The target is an addiction module toxin of the HicA family from a Bacteroidales bacterium.

Target sequence: MKFKIKINEDTSFSDIRLELENLRAAPVTEIPLNHLRKIIEFLGASEVPASGSSVRFRHHILDDHPYYHGYFQIHKIHKGGDKDQIKKNDYSRILHPTLITIIELLEK

Starting nanobody, numbered sequentially along the chain: QVQLVESGGGLVQAGGSLRLSCAASGFDVGKKNMYWYRQAPGKEREWVAAILRIAGRKEYADSVKGRFTISRDNAKNTVYLQMNSLKPEDTAVYYCYVPDGGEYWGQGTQVTVSA

All structures and binding outcomes described here are computed by a model; none has been measured.

What does Arg53Lys do to the starting design, where the binder's Arg53, in CDR2, forms a salt bridge with target Glu41?

The design ranks better, and Lys53 is carried forward. Lysine makes the same salt bridge, so the contacts do not explain the gain. Either positive side chain can pair with this acidic spot.

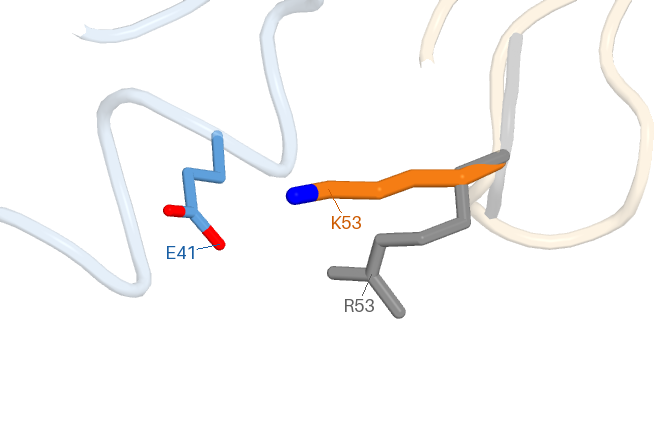
Arg53Lys beside target Glu41, with the old side chain in gray, the new one in orange and the target in blue. Only one of the repeated predictions is pictured each time, with dashes for its possible hydrogen bonds; the text goes by what most predictions agree on, which may be fewer bonds.

How does Tyr35Leu/Asp100Thr/Glu103Ile fare? In CDR1, Tyr35 hydrogen-bonds to the target's Gly44 backbone and rests against its His60. In CDR3, Asp100 hydrogen-bonds to target Ser46, while Glu103 lies against target Val48 and Tyr71 and hydrogen-bonds to the latter.

It ranks far worse than the best design so far, and the model cannot place it reliably on the target. Leucine and isoleucine side chains cannot form hydrogen bonds, which may be part of the cost, but the blame cannot be divided among the edits.

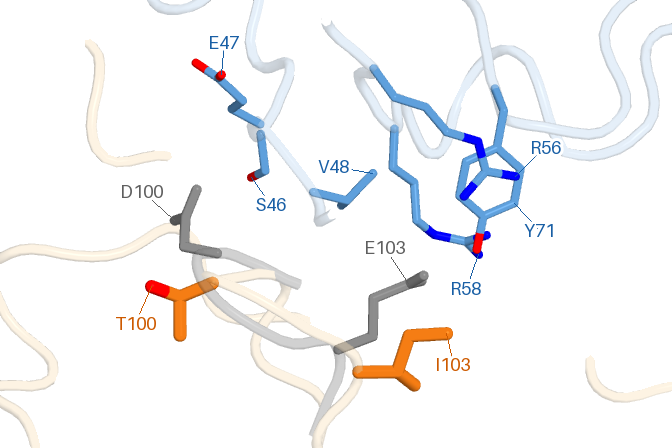
Glu103Ile and Asp100Thr, overlaid on the earlier design's pose near target Ser46, Val48 and Tyr71.

What about Tyr35Pro/Ala50Gly/Gly102Lys? The binder's Tyr35 engages target Gly44 and His60, while its Ala50 only grazes that histidine and its Gly102 grazes target Pro49.

The combination is predicted to be very damaging. Pro35 and Gly50 find no lasting contact, and Lys102 still only brushes Pro49. The binder shifts: its Asn33 trades target Ser46 for the Glu41 backbone, and its Tyr37 lets go of target Asp63. Proline and glycine both tend to destabilize strands, so they may disturb the surface that presents these side chains.

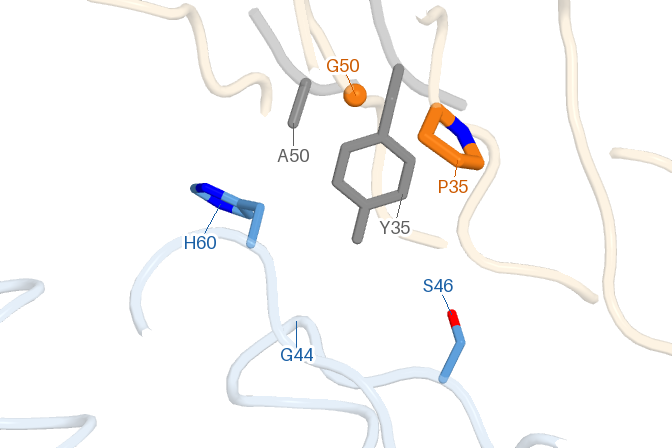
Tyr35Pro and Ala50Gly with target Gly44, Ser46 and His60.

What follows from Asn33Met/Arg57Leu/Pro99Thr? The binder's Asn33 hydrogen-bonds to target Ser46 and the backbone of Gly44 and Ala45. Its Arg57 bonds to the target backbone at Phe42 and Leu43, and its Pro99 sits against Ser46.

By the model, this design is far less likely to bind, and no dependable pose emerges. Exposed backbone at the end of a target helix suits hydrogen-bond donors, so replacing asparagine and arginine with nonpolar side chains is a plausible cause, though Thr99 may contribute.

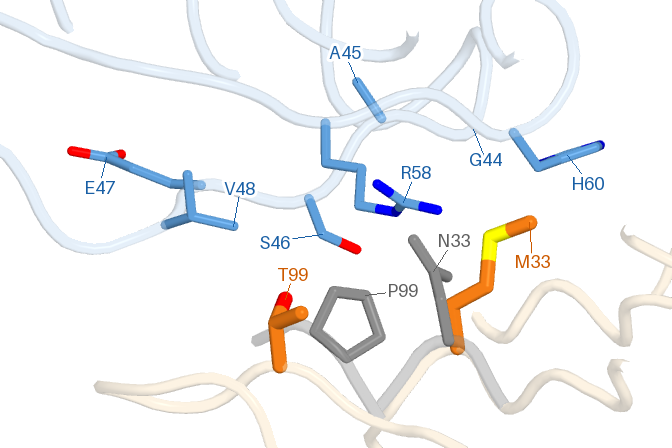
Asn33Met and Pro99Thr, overlaid on the earlier design's pose near target Gly44, Ala45, Ser46 and Val48.

What is the effect of Asp100Ser alone, where the binder's aspartate touches and hydrogen-bonds to target Ser46?

The design ranks far worse. Ser100 holds no consistent contact and the binder moves, costing its Tyr37 contacts with target Arg58 and Asp63, and its Arg57 the bond to the target's Phe42 backbone. Serine may be too short to reach the target from here, or may change how CDR3 is held.

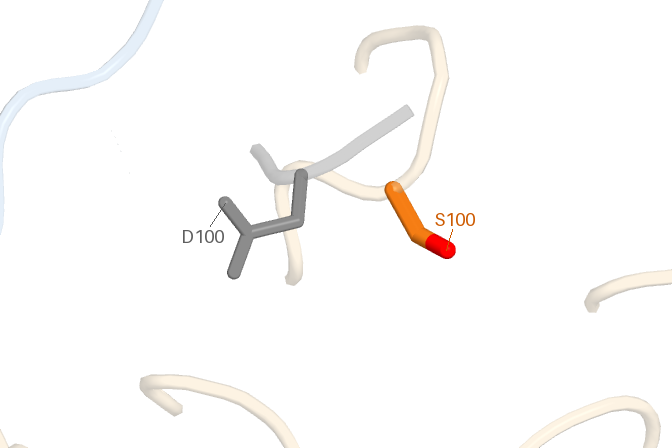
Asp100Ser, with the old binder overlaid on the new pose and no target residue near enough to draw.

How does Asn33Asp/Ile54Val/Ala55Phe compare? The binder's Asn33 bonds to the target stretch from Gly44 to Ser46, its Ile54 leans on target Phe42, and its Ala55 just reaches target Glu9.

These edits are predicted to be advantageous, and they join Lys53 in the best design so far. Phe55 spreads across target Ile7, Asn8, Glu9 and Phe42, and Val54 rests on target Glu41. Asp33 keeps the Ser46 bond but not the backbone bonds, and the binder's Asp100 loses its hold on Ser46. A ring covering surface that alanine could not reach is an appealing explanation, although no edit is tested separately.

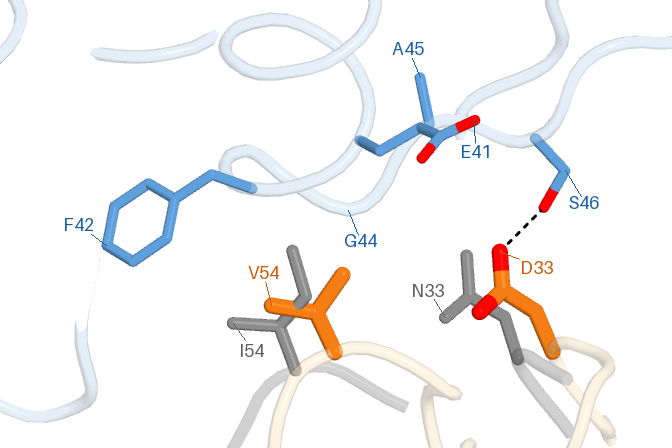
Asn33Asp and Ile54Val with target Glu41, Phe42, Gly44, Ala45 and Ser46.

Where does Phe55Gln/Asp100Tyr/Glu103Tyr land? The binder's Phe55 covers the patch around target Phe42, and its Asp100 now only skims target Ser46 and Glu47. Its Glu103 contacts target Val48 and Tyr71 and forms a salt bridge with target Arg56.

It ranks far worse, with no trustworthy placement on the target. Likely costs include losing the ring at position 55 and the charge at 103, and the bulky tyrosines may also crowd CDR3.

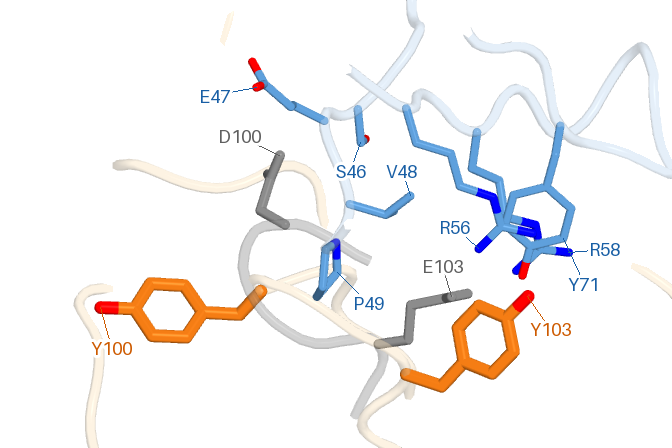
Glu103Tyr and Asp100Tyr, overlaid on the earlier design's pose near target Ser46, Glu47, Arg56 and Tyr71.

What happens with Leu52Ile, at a CDR2 leucine that lightly touches target Gly44?

The design is less likely to bind, by the model, and is set aside. Ile52 actually sits more fully against Gly44, so the contacts do not account for the drop. Closer packing at one spot does not guarantee a better prediction.

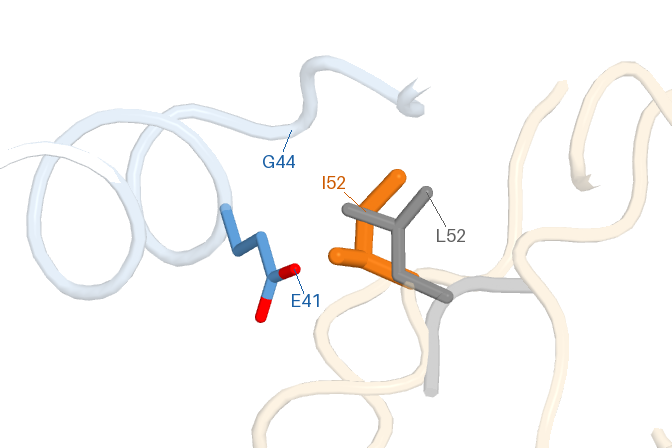
Leu52Ile beside target Glu41 and Gly44.

And Pro99Val, where the CDR3 proline rests on target Ser46?

This ranks worse, so proline stays. Val99 reaches target Val48 as well as Ser46, but other contacts go: binder Val54 leaves target Glu41, binder Gly101 loses its backbone hydrogen bond with target Glu47, and binder Glu103 loses its salt bridge with target Arg56. Releasing proline's constraint may rearrange the loop, at a cost the added packing does not repay in this setting.

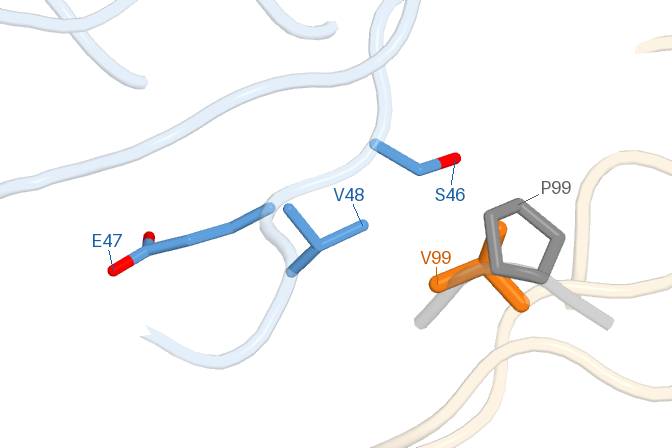
Pro99Val with target Ser46, Glu47 and Val48.

What does Asp100Asn change, given that the binder's aspartate makes only glancing contact with target Ser46 and Glu47?

The edit is predicted to be tolerated, ranking about the same, and Asp100 is retained. Asn100 hydrogen-bonds to the Glu47 backbone, and the binder's Asp33 and Tyr35 gain contacts with Ser46. Meanwhile Tyr35 leaves target His60, and binder Gly101 loses its Glu47 bond. The gains and losses may cancel. Size and polarity seem to matter more here than charge, though serine was tried in an earlier background.

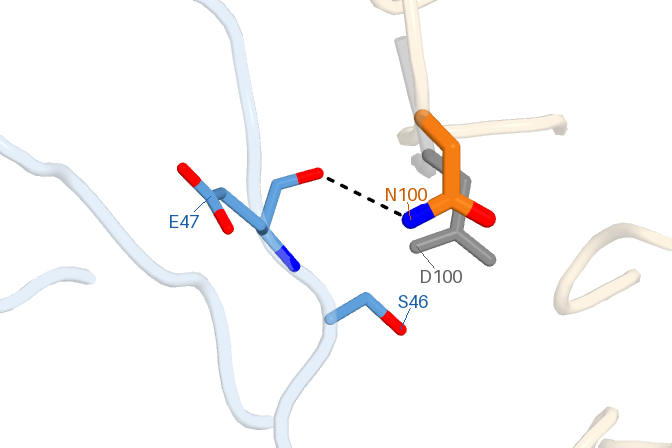
Asp100Asn beside target Ser46 and Glu47.

What comes of Tyr35Arg/Leu52Ile/Pro99Val? In the best design so far, Tyr35 lies against target His60, Leu52 grazes target Gly44, and Pro99 rests on target Ser46.

This design is more likely to bind, by the model, and all three edits are carried forward. Arg35 still lies against His60 and hydrogen-bonds to it, to Ser46 and to the Gly44 backbone. Ile52 meets Gly44, and Val99 covers Ser46 and target Val48. Binder Arg57 gains a bond to the target's Leu43 backbone, while binder Tyr97, Gly101 and Glu103 give up some contact with target Arg58, Glu47 and Arg56, respectively.

Leu52Ile and Pro99Val each rank worse alone, which suggests that arginine's long, donor-rich side chain either outweighs their cost or changes how they fit. Tyr35Arg is not tested alone, so the gain belongs to the combination.

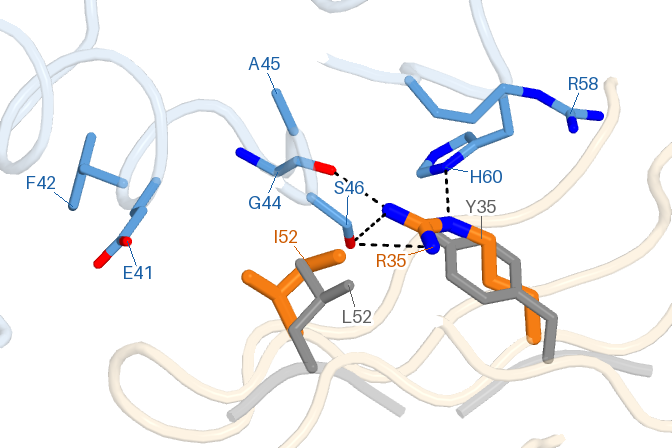
Tyr35Arg and Leu52Ile with target Gly44, Ser46, His60 and their neighbors.

How does the model judge Phe55Tyr/Arg57Gln/Val99Pro? The binder's Phe55 covers target Ile7 to Glu9 and Phe42, its Arg57 bonds to the target backbone at Phe42 and Leu43, and its Val99 touches target Ser46 and Val48.

The set is predicted to be severely damaging, and the binder's position becomes uncertain. Glutamine may be too short to replace arginine's backbone bonds, and tyrosine's hydroxyl may fit poorly. Proline served at position 99 earlier, but need not suit the new surroundings.

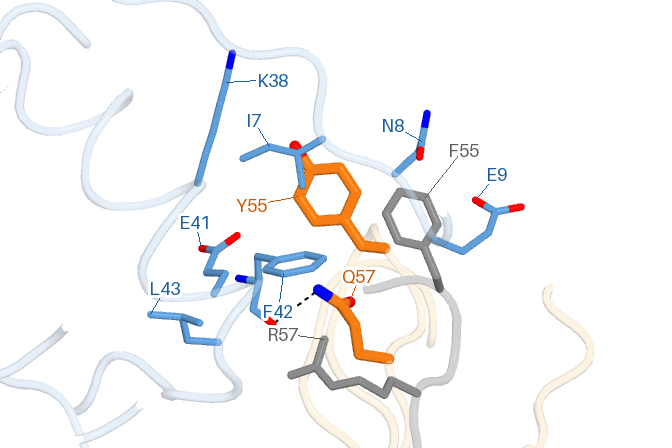
Phe55Tyr and Arg57Gln near target Ile7, Asn8, Glu9, Phe42 and Leu43.

What if the edits are Val54Ile/Phe55Tyr/Val99Met? The binder's Val54 sits on target Glu41 and Phe42, next to the patch under its Phe55, and its Val99 lies over target Ser46 and Val48.

The design ranks far worse and has no reliable pose. Each edit enlarges a side chain already in contact, so crowding is a reasonable guess. Isoleucine was accommodated at position 54 earlier, though beside a small alanine.

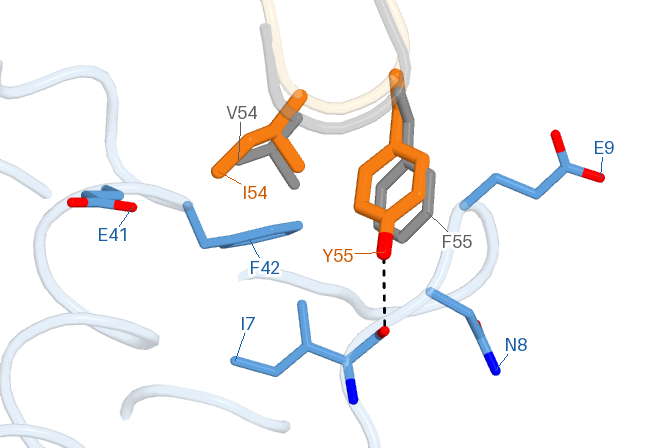
Phe55Tyr and Val54Ile with target Ile7, Asn8, Glu9, Glu41 and Phe42.

What does Tyr97Met do, where the CDR3 tyrosine hydrogen-bonds to target Arg58?

The ranking is essentially unchanged, and Tyr97 is kept. Met97 lies against Arg58 instead, and binder Ala50 settles against target His60. Nonpolar packing appears able to stand in for this hydrogen bond.

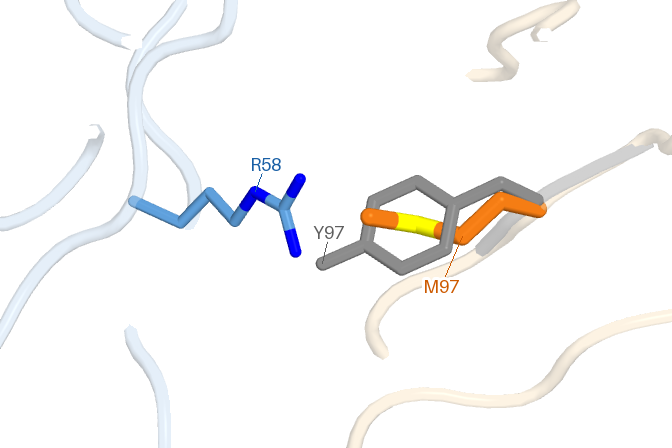
Tyr97Met beside target Arg58.

How does Phe55Tyr/Glu59Asn/Glu103Trp turn out? The binder's Phe55 covers the patch around target Phe42, and its Glu59 hydrogen-bonds to target His60. Its Glu103 contacts target Val48 and Tyr71 and now forms a salt bridge with target Arg58.

By the model, it is far less likely to bind, and no clear binding arrangement is found. Removing negative charge near Arg58 and His60 may be responsible, as may tryptophan's bulk. Every design carrying Tyr55 ranks far worse, but each also has other edits, so its role remains unproven.

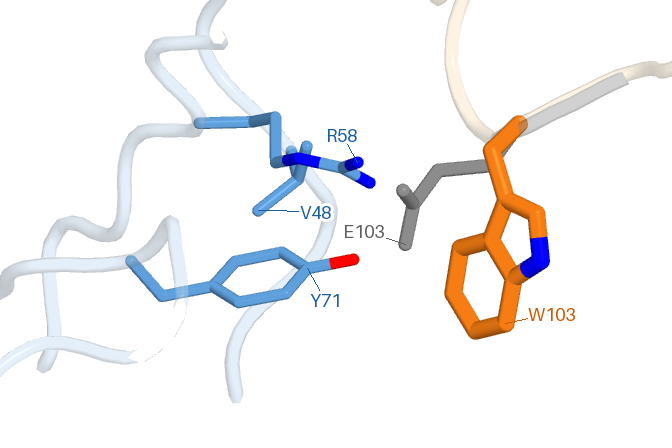
Glu103Trp, overlaid on the earlier design's pose near target Val48, Arg58 and Tyr71.

What about Ala50Leu/Ile52Val/Gly101Leu? The binder's Ala50 and Gly101 only brush target His60 and Pro49, respectively, while its Ile52 rests on target Gly44.

These edits are predicted to be highly damaging, leaving the pose unresolved. A light contact need not mean spare room: leucine could crowd the area around His60, or deny CDR3 a shape that glycine allows. Valine may also give up some packing on Gly44.

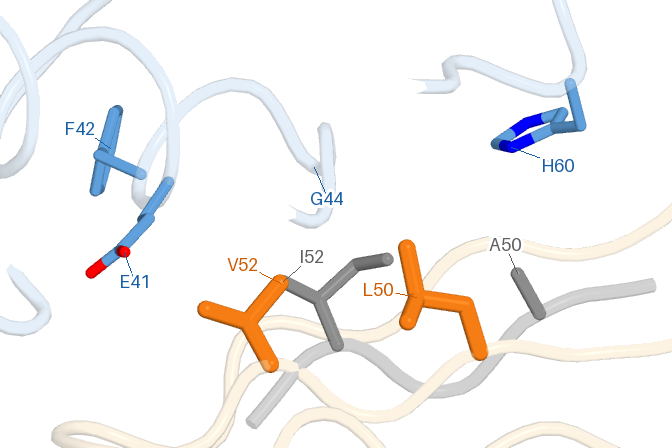
Ile52Val and Ala50Leu with target Glu41, Phe42, Gly44 and His60.

What results from Ala50Ile/Glu59Asp/Glu103Ala? The binder's Ala50 grazes target His60, its Glu59 bonds to that histidine, and its Glu103 engages target Val48, Arg58 and Tyr71.

The design ranks far worse, and the model cannot settle on a placement. Aspartate keeps the charge but may fall short of His60, isoleucine may crowd the same site, and alanine can form neither the salt bridge nor the hydrogen bond of Glu103. Any of these could contribute.

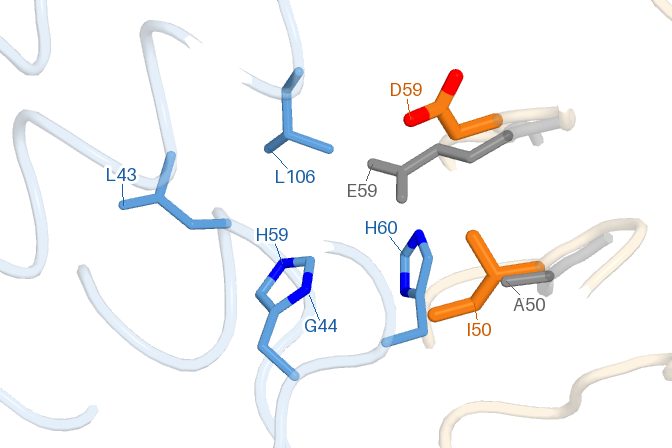
Glu59Asp and Ala50Ile near target Leu43, Gly44, His59, His60 and Leu106.

The best design overall carries Asn33Asp/Tyr35Arg/Leu52Ile/Arg53Lys/Ile54Val/Ala55Phe/Pro99Val. It ranks far better than the start, and its interface is predicted with confidence.

Final sequence: QVQLVESGGGLVQAGGSLRLSCAASGFDVGKKDMRWYRQAPGKEREWVAAIIKVFGRKEYADSVKGRFTISRDNAKNTVYLQMNSLKPEDTAVYYCYVVDGGEYWGQGTQVTVSA

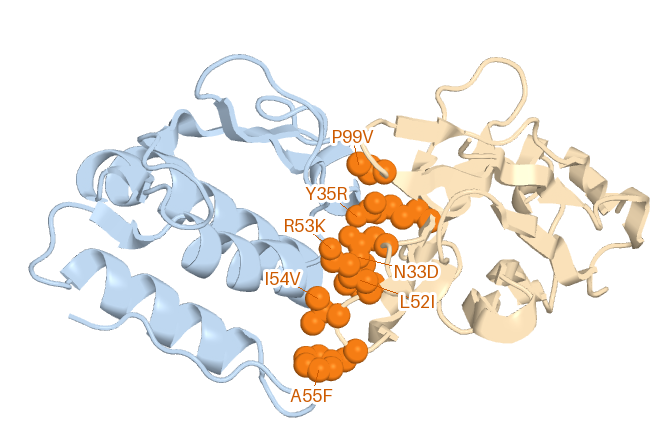
The whole final complex, with the target in pale blue, the binder in pale orange and side chains that differ from the start as orange spheres.

Against this target, the predictions favor a polar center flanked by close packing. At the center, the binder's Arg35 links target Gly44, Ser46 and His60, supported by binder Asp33 on Ser46 and binder Glu59 and Trp47 on His60. Along the target helix, they favor a lysine at binder position 53 for Glu41 and a long donor, Arg57, for the backbone of Phe42 and Leu43. The binder's aromatic Phe55 spans target Phe42 and the loop from Ile7 to Glu9.

On the other flank, binder Glu103 supplies an acid for target Arg58 and Tyr71, and framework Tyr37 bonds to target Arg58 and Asp63. Branched nonpolar residues at binder positions 52, 54 and 99 complete the packing, although Ile52 and Val99 are favored only in combination with Arg35. Position 97 accepts tyrosine or methionine, and position 100 aspartate or asparagine.

The predictions argue against serine at position 100. Less specifically, because the edits come in groups, they also disfavor leucine or proline at 35, bulk at 50 or 101, replacing Phe55, and shortening or neutralizing the charged side chains at 57, 59 and 103.